# Substitutions in a minibinder against a bacterial metal-dependent phosphohydrolase

Target, a bacterial metal-dependent phosphohydrolase (possibly a single domain of it): MSTTDIVADIFDRFARNGHREYGESVTQEQHALQTAHLAEQDGADDLLVAAALLHDFGHLLHDEDAAAKGIDAIHEQIGAKFLSQHFAPEVVEPGRLHVQAKRYLCAVSRGYHATLSPASVRSLALQGGPFTADEIDAFRQNPHWKAAVRLRHWDDGGKDPQMQTPPLEHYRSHIAAGLQK

Starting binder: SLYERSRRLFGEYFYLHAKGMKEGKYDLVFDLFTDEESNLIISYLINTSSKEIMEAYEEYAKKQ

Predicted structure:
């Protein structure tokens, strides 16, 4: 698949599947755009903005909406693997690690755990709970760990039904900048 | 067939992921598969229903 084909495929999947619900407040596309917008407002570089936009892209790969519950981690991991075949690590790794960043923040940031919704607390338990000291040390060895923590905060904020964002077309150049070779 | 191989590989991936999730180690499961196998796993997700996904898991798990 050519570089041009993957960008077109991403736009097509947003067009087909982006209207699905993200939680109870926004669509999948709104969540992606809000996360990317917050990244831009926080001064993230182009590749990290693309990472924010695409961090949940795995949920758009499967055309069947209702089956995502209970298997979200499969979609997330397969989505990250799919993206890794086309994009630089700076685009893929922050998103792949953003669940680990939640576990990290729960372990090291006093008060962060208390801000999680009941659904996020349940998913945290299924994801392995707050990091242990050994897991914190391992996570900090990944060169993208800080980017993942930044993305986690934008992800947490990207569920505001009143937030206005640039349209998806605004991010075409960010997506293209992240392509391999 | 390519479908049957893809379904078996997807079931294996899903099973190992579920096991690794309980142990907090699911993010390395793709390292157990070749690039070709990983492509078949991805393609199975893209091209099948939620029912077929769960069937692939159940078929593999039943053999374990």
């Amino acid at each position: 698949m050519s570089t041009t084909d993957i960008v077109a495929d991403i736009f097509d999947r947003f067009a087909r599947n982006g209207h699905r619900e993200y939680g109870e407040s926004v669509t999948q596309e709104q969540h992606a755009l809000q996360t990317a917008h917050l990244a831009e407002q926080d001064g993230a570089d182009d590749l990290l903005v693309a990472a924010a936009l695409l961090h949940d892209f795995g949920h758009l790969l499967h055309d069947e909406d209702a089956a995502a519950k209970g298997i979200d981690a499969i979609h997330e991991q397969i989505g990250a693997k799919f993206l890794s075949q086309h994009f630089a690590p700076e685009v893929v790794e922050p998103g792949r690690l953003h669940v680990q960043a939640k576990r990290y923040l729960c372990a090291v940031s006093r008060g962060y755990h208390a801000t999680l919704s009941p659904a996020s607390v349940r998913s945290l338990a299924l994801q392995g709970g707050p990091f242990t000291a050994d897991e914190i040390d391992a996570f900090r060895q990944n060169p993208h760990w800080k980017a993942a923590v930044r993305l986690r905060h934008w992800d947490d904020g990207g569920k505001d039904p009143q937030m206005q964002t640039p349209p998806l077309e605004h991010y075409r150049s960010h997506i293209a900048a992240g392509l391999q070779k | 067939s390519l479908y049957e191989r893809s379904r078996r590989l997807f079931g294996e991936y899903f099973y190992l992921h579920a096991k690794g999730m309980k142990e907090g180690k699911y993010d390395l499961v793709f390292d157990l598969f070749t690039d070709e196998e990983s492509n078949l796993i991805i393609s199975y997700l893209i091209n099948t229903s939620s029912k077929e996904i769960m069937e692939a898991y159940e078929e593999y798990a039943k053999k374990q």

All structures and binding effects below are model predictions, and experiments might show otherwise.

## 1. F14M+D27H

The F14M+D27H mutant showed improved predicted binding relative to the starting design and became the running best. In binder helix 2, D27 had formed a salt bridge with target R96 and a hydrogen bond to Q100. H27 gave up the salt bridge but made a backbone hydrogen bond with R96, and both hydrogen-bonded to and packed against Q100. In helix 1, M14 retained the contact of F14 with target I74 but not with I71. Binder G24 also gained a backbone hydrogen bond with target R103, and binder Y26 reached Q127. Neither substitution could be credited alone.

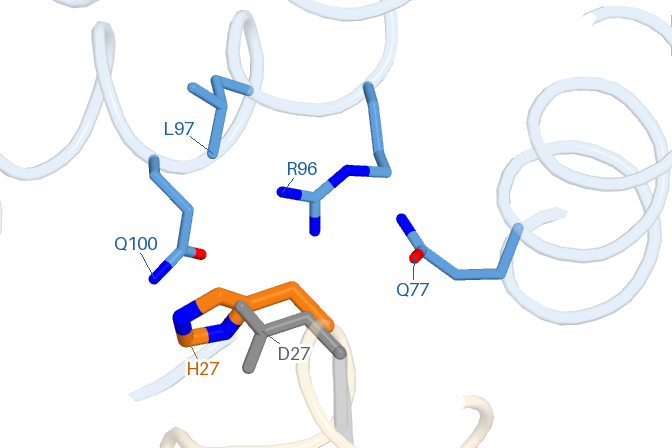
D27H near target Q77, R96, L97 and Q100, with the old side chain in gray, the new one in orange and target residues in blue. In every panel, a dashed line is a polar contact in that particular model; a bond that most other predictions lack is treated as absent in the text.

## 2. L45H

The L45H mutant was predicted to be a much weaker binder than the running best. L45, in binder helix 3, had packed against target H75 and I78, whereas the mutant could not be placed reliably on the target. A polar imidazole was probably a poor replacement for a hydrocarbon side chain at this site.

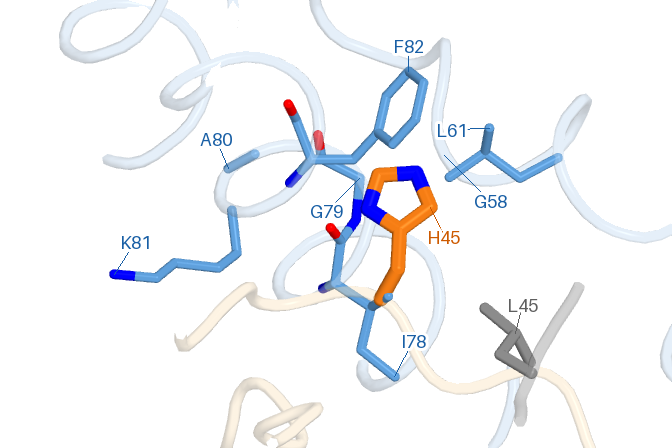
L45H, with the mutant overlaid on the earlier design's pose, near target L61, I78 and F82.

## 3. F30Y+L45V

For F30Y+L45V, the predicted verdict was greatly worsened binding. F30, in binder helix 2, had rested against target Q77, I78 and K81, so both substituted positions bordered I78. No dependable binding mode emerged for the mutant. The added hydroxyl at 30, the shorter reach of valine at 45, or both may have disrupted this packing.

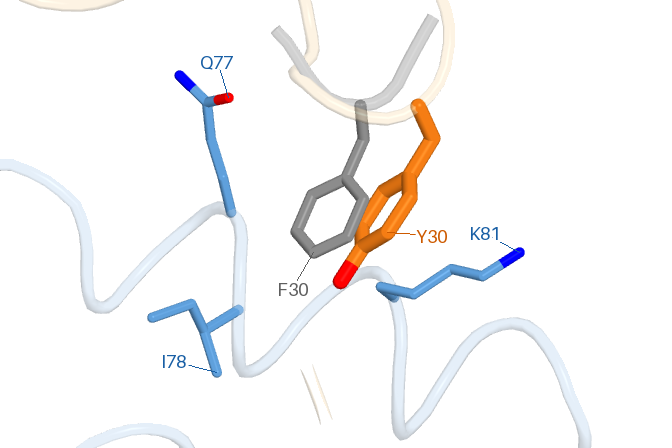
F30Y beside target Q77, I78 and K81.

## 4. L45F

Introducing L45F was predicted to improve binding greatly, and this mutant became the running best. F45 preserved the leucine's contacts with target H75 and I78, and added both packing and a backbone hydrogen bond with H62, in a target loop. The gain belonged to this substitution alone. The larger, nonpolar ring probably filled the space between these residues more completely than leucine, without the polarity of histidine.

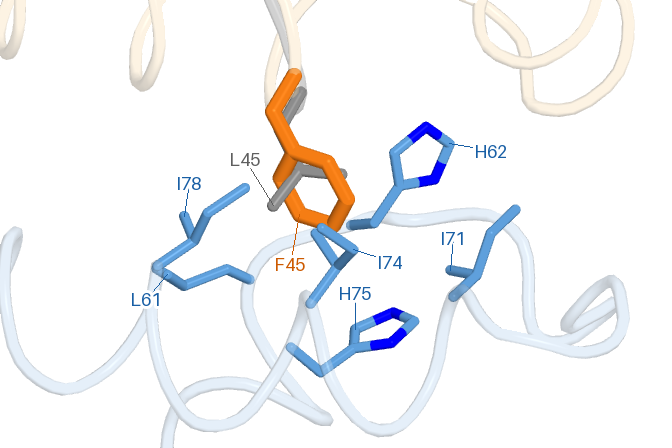
L45F among target L61, H62, I71, I74, H75 and I78.

## 5. G24W+S49N

In the predictions, G24W+S49N came out far behind the running best. G24, in a binder loop, had made a backbone hydrogen bond with target R103; W24 made no lasting contact, and binder Y26 lost its packing on Q127. N49, like the serine it replaced, only grazed target H62 and E64. The bulky indole may have disturbed the loop, although a cost from S49N could not be excluded.

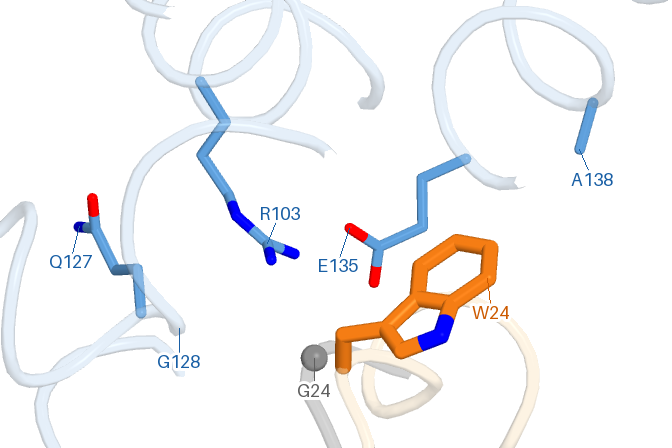
G24W near target R103, Q127, G128 and E135.

## 6. F30H+I46V

The F30H+I46V mutant showed sharply reduced predicted binding. H30 packed on target K81 and formed a backbone hydrogen bond with it, but lost Q77 and I78. In binder helix 3, I46 had packed against target L61 and F82, whereas the shorter V46 merely brushed L61 and H62. Binder Y13 gained contacts with target Q77, while Y26 and H27 lost packing on Q127 and Q100, respectively. The new polar contacts apparently did not compensate for the lost nonpolar packing.

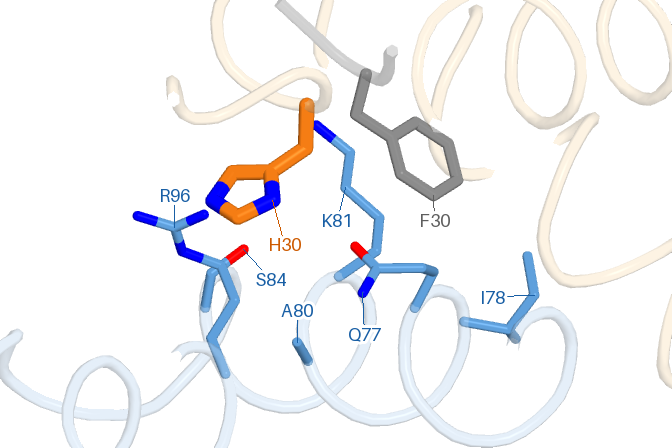
F30H near target Q77, I78, K81 and R96.

## 7. H17F+H27D

H17F+H27D was predicted to be a weaker binder than the running best. In binder helix 1, F17 kept the histidine's contacts with target A73 and I74 and added Q77. D27 restored the salt bridge with target R96 and hydrogen-bonded to Q100, but lacked the histidine's packing on Q100. Binder Y26 also lost target Q127, and F30 lost Q77. The result was consistent with a preference for histidine at 27 despite the attractive charge pair, but H17F may have been responsible instead.

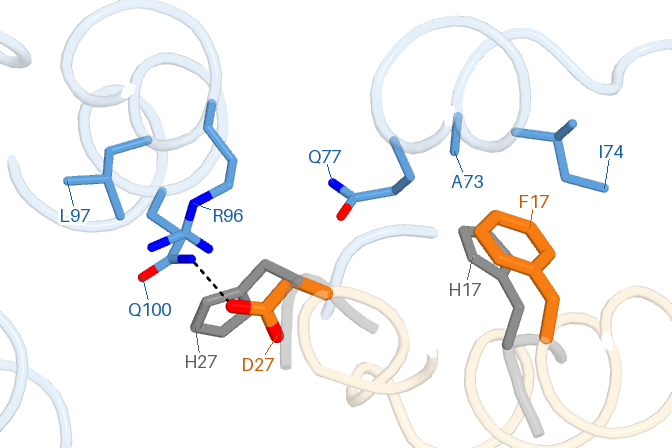
H17F and H27D with target A73, I74, Q77, R96 and Q100.

## 8. Y13F+G24R

The predicted verdict on Y13F+G24R was essentially steady binding, and the running best was retained. In binder helix 1, F13 packed on target I74 and I78 as tyrosine had, suggesting that the hydroxyl was dispensable. R24 lost the backbone hydrogen bond with target R103 and only skimmed residues A125 to G128. Binder H17 gained a hydrogen bond to target Q77, while H27 lost its backbone bond with R96 and F45 its contact with H75. Glycine at 24 was thus not essential, and loss of the R103 bond was probably insufficient to explain mutant 5.

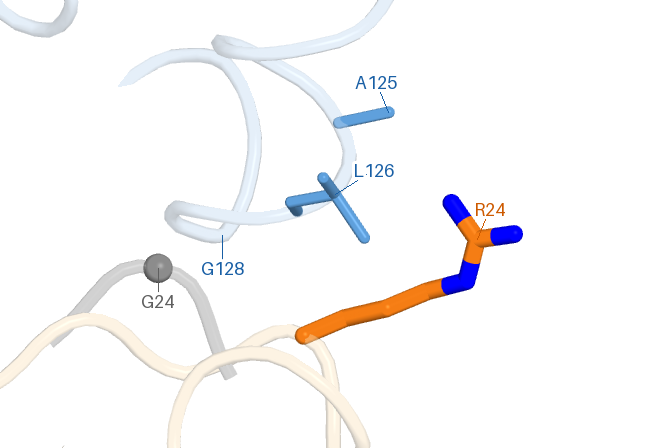
G24R, with the earlier binder overlaid on the new pose, near target A125, L126 and G128.

## 9. F30Y+S38T

With F30Y+S38T introduced, binding was predicted to weaken greatly. Y30 retained target Q77 and K81 and gained packing and a hydrogen bond with R96, but no longer touched I78. In binder helix 3, T38 packed on target K81 as serine had. Binder Y26 shifted from target Q127 to Q100, H27 lost its backbone bond with R96, and I46 lost F82. The hydroxyl may have drawn the ring away from I78, although its effect was not separated from that of S38T.

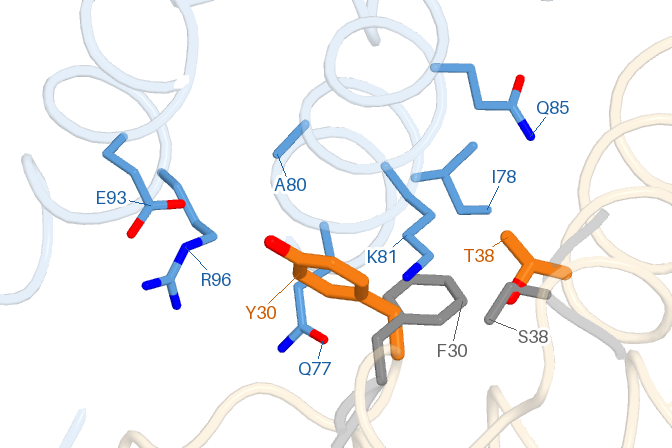
F30Y and S38T with target Q77, I78, K81, Q85 and R96.

## 10. S38L+S50V

S38L+S50V finished well behind the running best in predicted binding. S50, in binder helix 4, had hydrogen-bonded to target E64 and to the backbone of A66. V50 kept only its backbone bond with E64 and packed against E64, A66, K69 and I71. L38 still lay against target K81. Elsewhere, binder F10 gained target I74 and D35 formed a salt bridge with K81, while H27 lost its backbone bond with R96. The serine hydroxyl may have suited this target loop better than added packing, but S38L could also have contributed.

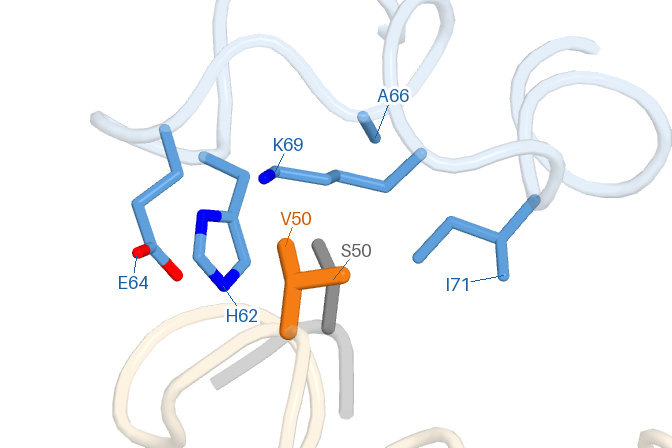
S50V beside target H62, E64, A66, K69 and I71.

## 11. Y26S+I53L

The Y26S+I53L mutant showed improved predicted binding and became the running best. Y26, in binder helix 2, had packed on target Q77 and Q127, whereas S26 made only slight contact with Q77. In helix 4, L53 remained peripheral, grazing target I71 as well as H62. Binder F10 gained packing on target I74, and H27 regained a hydrogen bond to Q100. Removing the large ring may have let neighboring residues settle, but the contacts did not clearly explain the gain or assign it to either substitution.

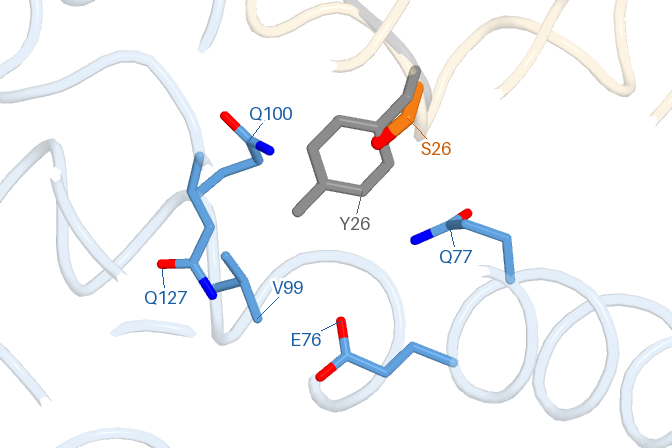
Y26S near target E76, Q77, Q100 and Q127.

## 12. F30L+S49T

F30L+S49T was predicted to bind more weakly than the running best. L30 kept target Q77 and K81 but lost I78, while T49 remained in marginal contact with H62 and E64. Tyrosine and histidine at binder position 30 had also lost I78 wherever a reliable pose was obtained. This pattern suggested that both the reach and the nonpolar character of phenylalanine mattered, although the position was never changed alone.

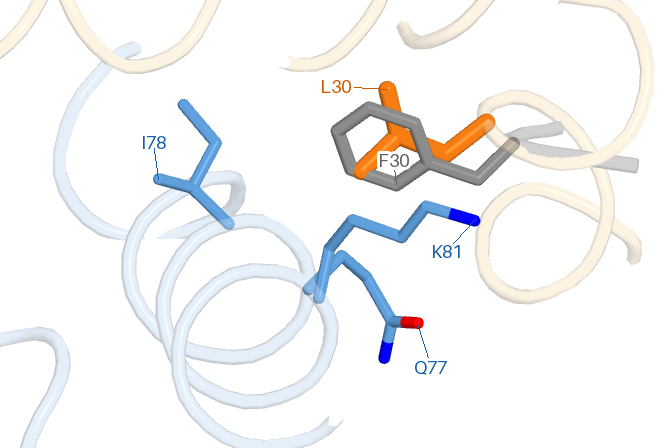
F30L beside target Q77, I78 and K81.

## 13. F45M+M54V

For F45M+M54V, the predicted verdict was worsened binding. M45 preserved the backbone hydrogen bond with target H62 and the packing on H62, H75 and I78, but lost I74, which F45 contacted in the running best. In binder helix 4, V54 retained target I71 but not A68. Both substitutions reduced the surface covered, and flexible methionine probably filled the site at 45 less well than the ring.

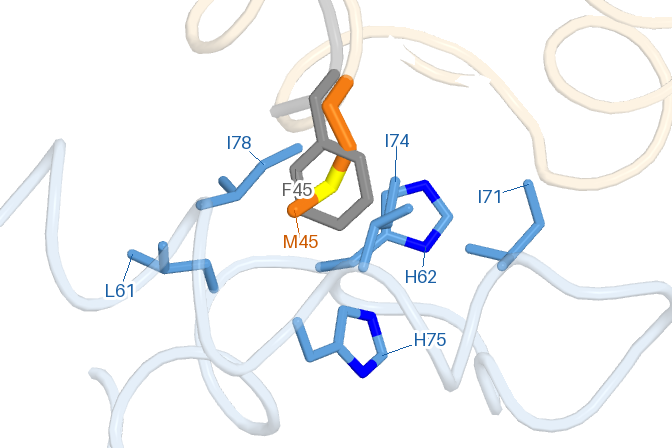
F45M among target L61, H62, I71, I74, H75 and I78.

## 14. Y13F+H27P

Introducing Y13F+H27P was predicted to weaken binding markedly. F13 again maintained the contacts with target I74 and I78. P27 lost all the histidine's interactions with target R96 and Q100, and both it and binder V29 instead formed backbone hydrogen bonds with Q77. Binder M21 lost target A73, and G24 lost R103. Since Y13F had been tolerated in mutant 8, the likelier cause was proline, which lacks a backbone NH and may have distorted helix 2.

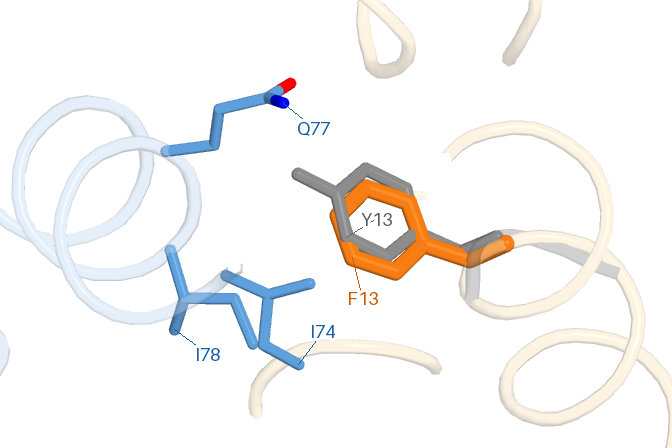
Y13F beside target I74, Q77 and I78.

## 15. H17R+M21F

H17R+M21F fell far behind the running best in the predictions. In binder helix 1, R17 packed on target A73 and I74 as histidine had, while F21 exchanged the methionine's contact with A73 for L126 and Q127. Binder G24 lost its backbone bond with target R103. A charge beside nonpolar residues or a bulkier group at 21 may have been unfavorable, but these modest contact changes did not account for the size of the loss.

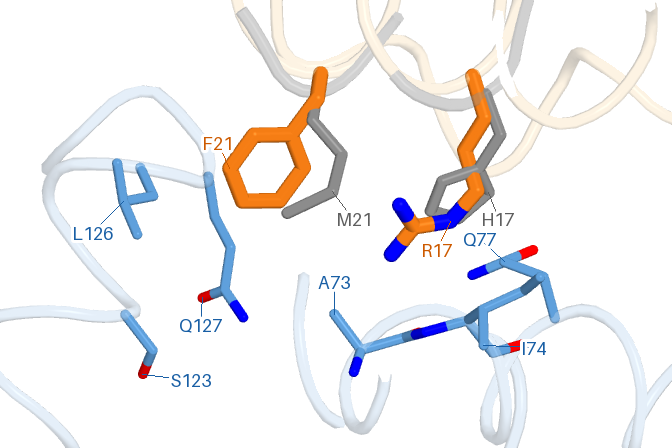
H17R and M21F with target A73, I74, Q77, L126 and Q127.

## Final design and target preferences

The best design overall was mutant 11, which carried F14M+Y26S+D27H+L45F+I53L. Its interface was modelled with confidence, and it was predicted to bind far better than the starting design.

Final binder: SLYERSRRLFGEYMYLHAKGMKEGKSHLVFDLFTDEESNLIISYFINTSSKELMEAYEEYAKKQ

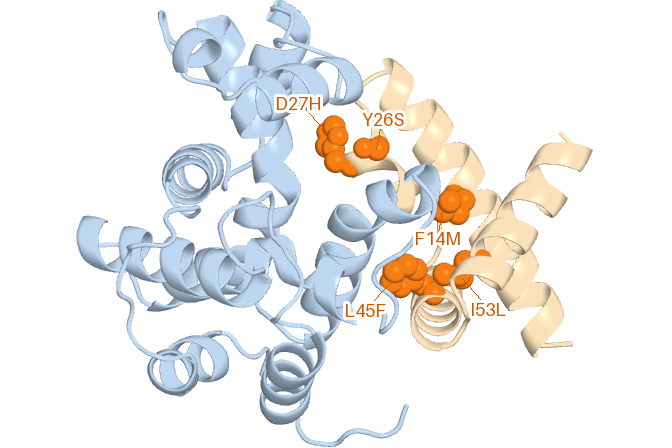
The final complex, with the target in pale blue, the binder in pale orange and side chains that differ from the start as orange spheres.

The predictions favored nonpolar packing around target I74 and I78. The clearest preference was for phenylalanine at binder position 45, spanning target H62, I74, H75 and I78. Evidence from paired substitutions also supported F30 against target Q77, I78 and K81, and I46 against L61 and F82. Binder F10, M14, H17 and an aromatic residue at 13 covered target I74, with M21 and M54 packing nearby.

At the margins, the favored designs had polar side chains: binder H27 at target R96 and Q100, S50 at E64, and the unvaried N39 at Q85. A large residue at binder position 26 was unnecessary. The predictions argued against histidine at 45 and, less directly, against smaller or more polar residues at 30, valine at 45, 46 or 50, tryptophan at 24 and proline at 27. Mutants that gained hydrogen bonds while giving up packing on target I78 were consistently predicted to bind more weakly.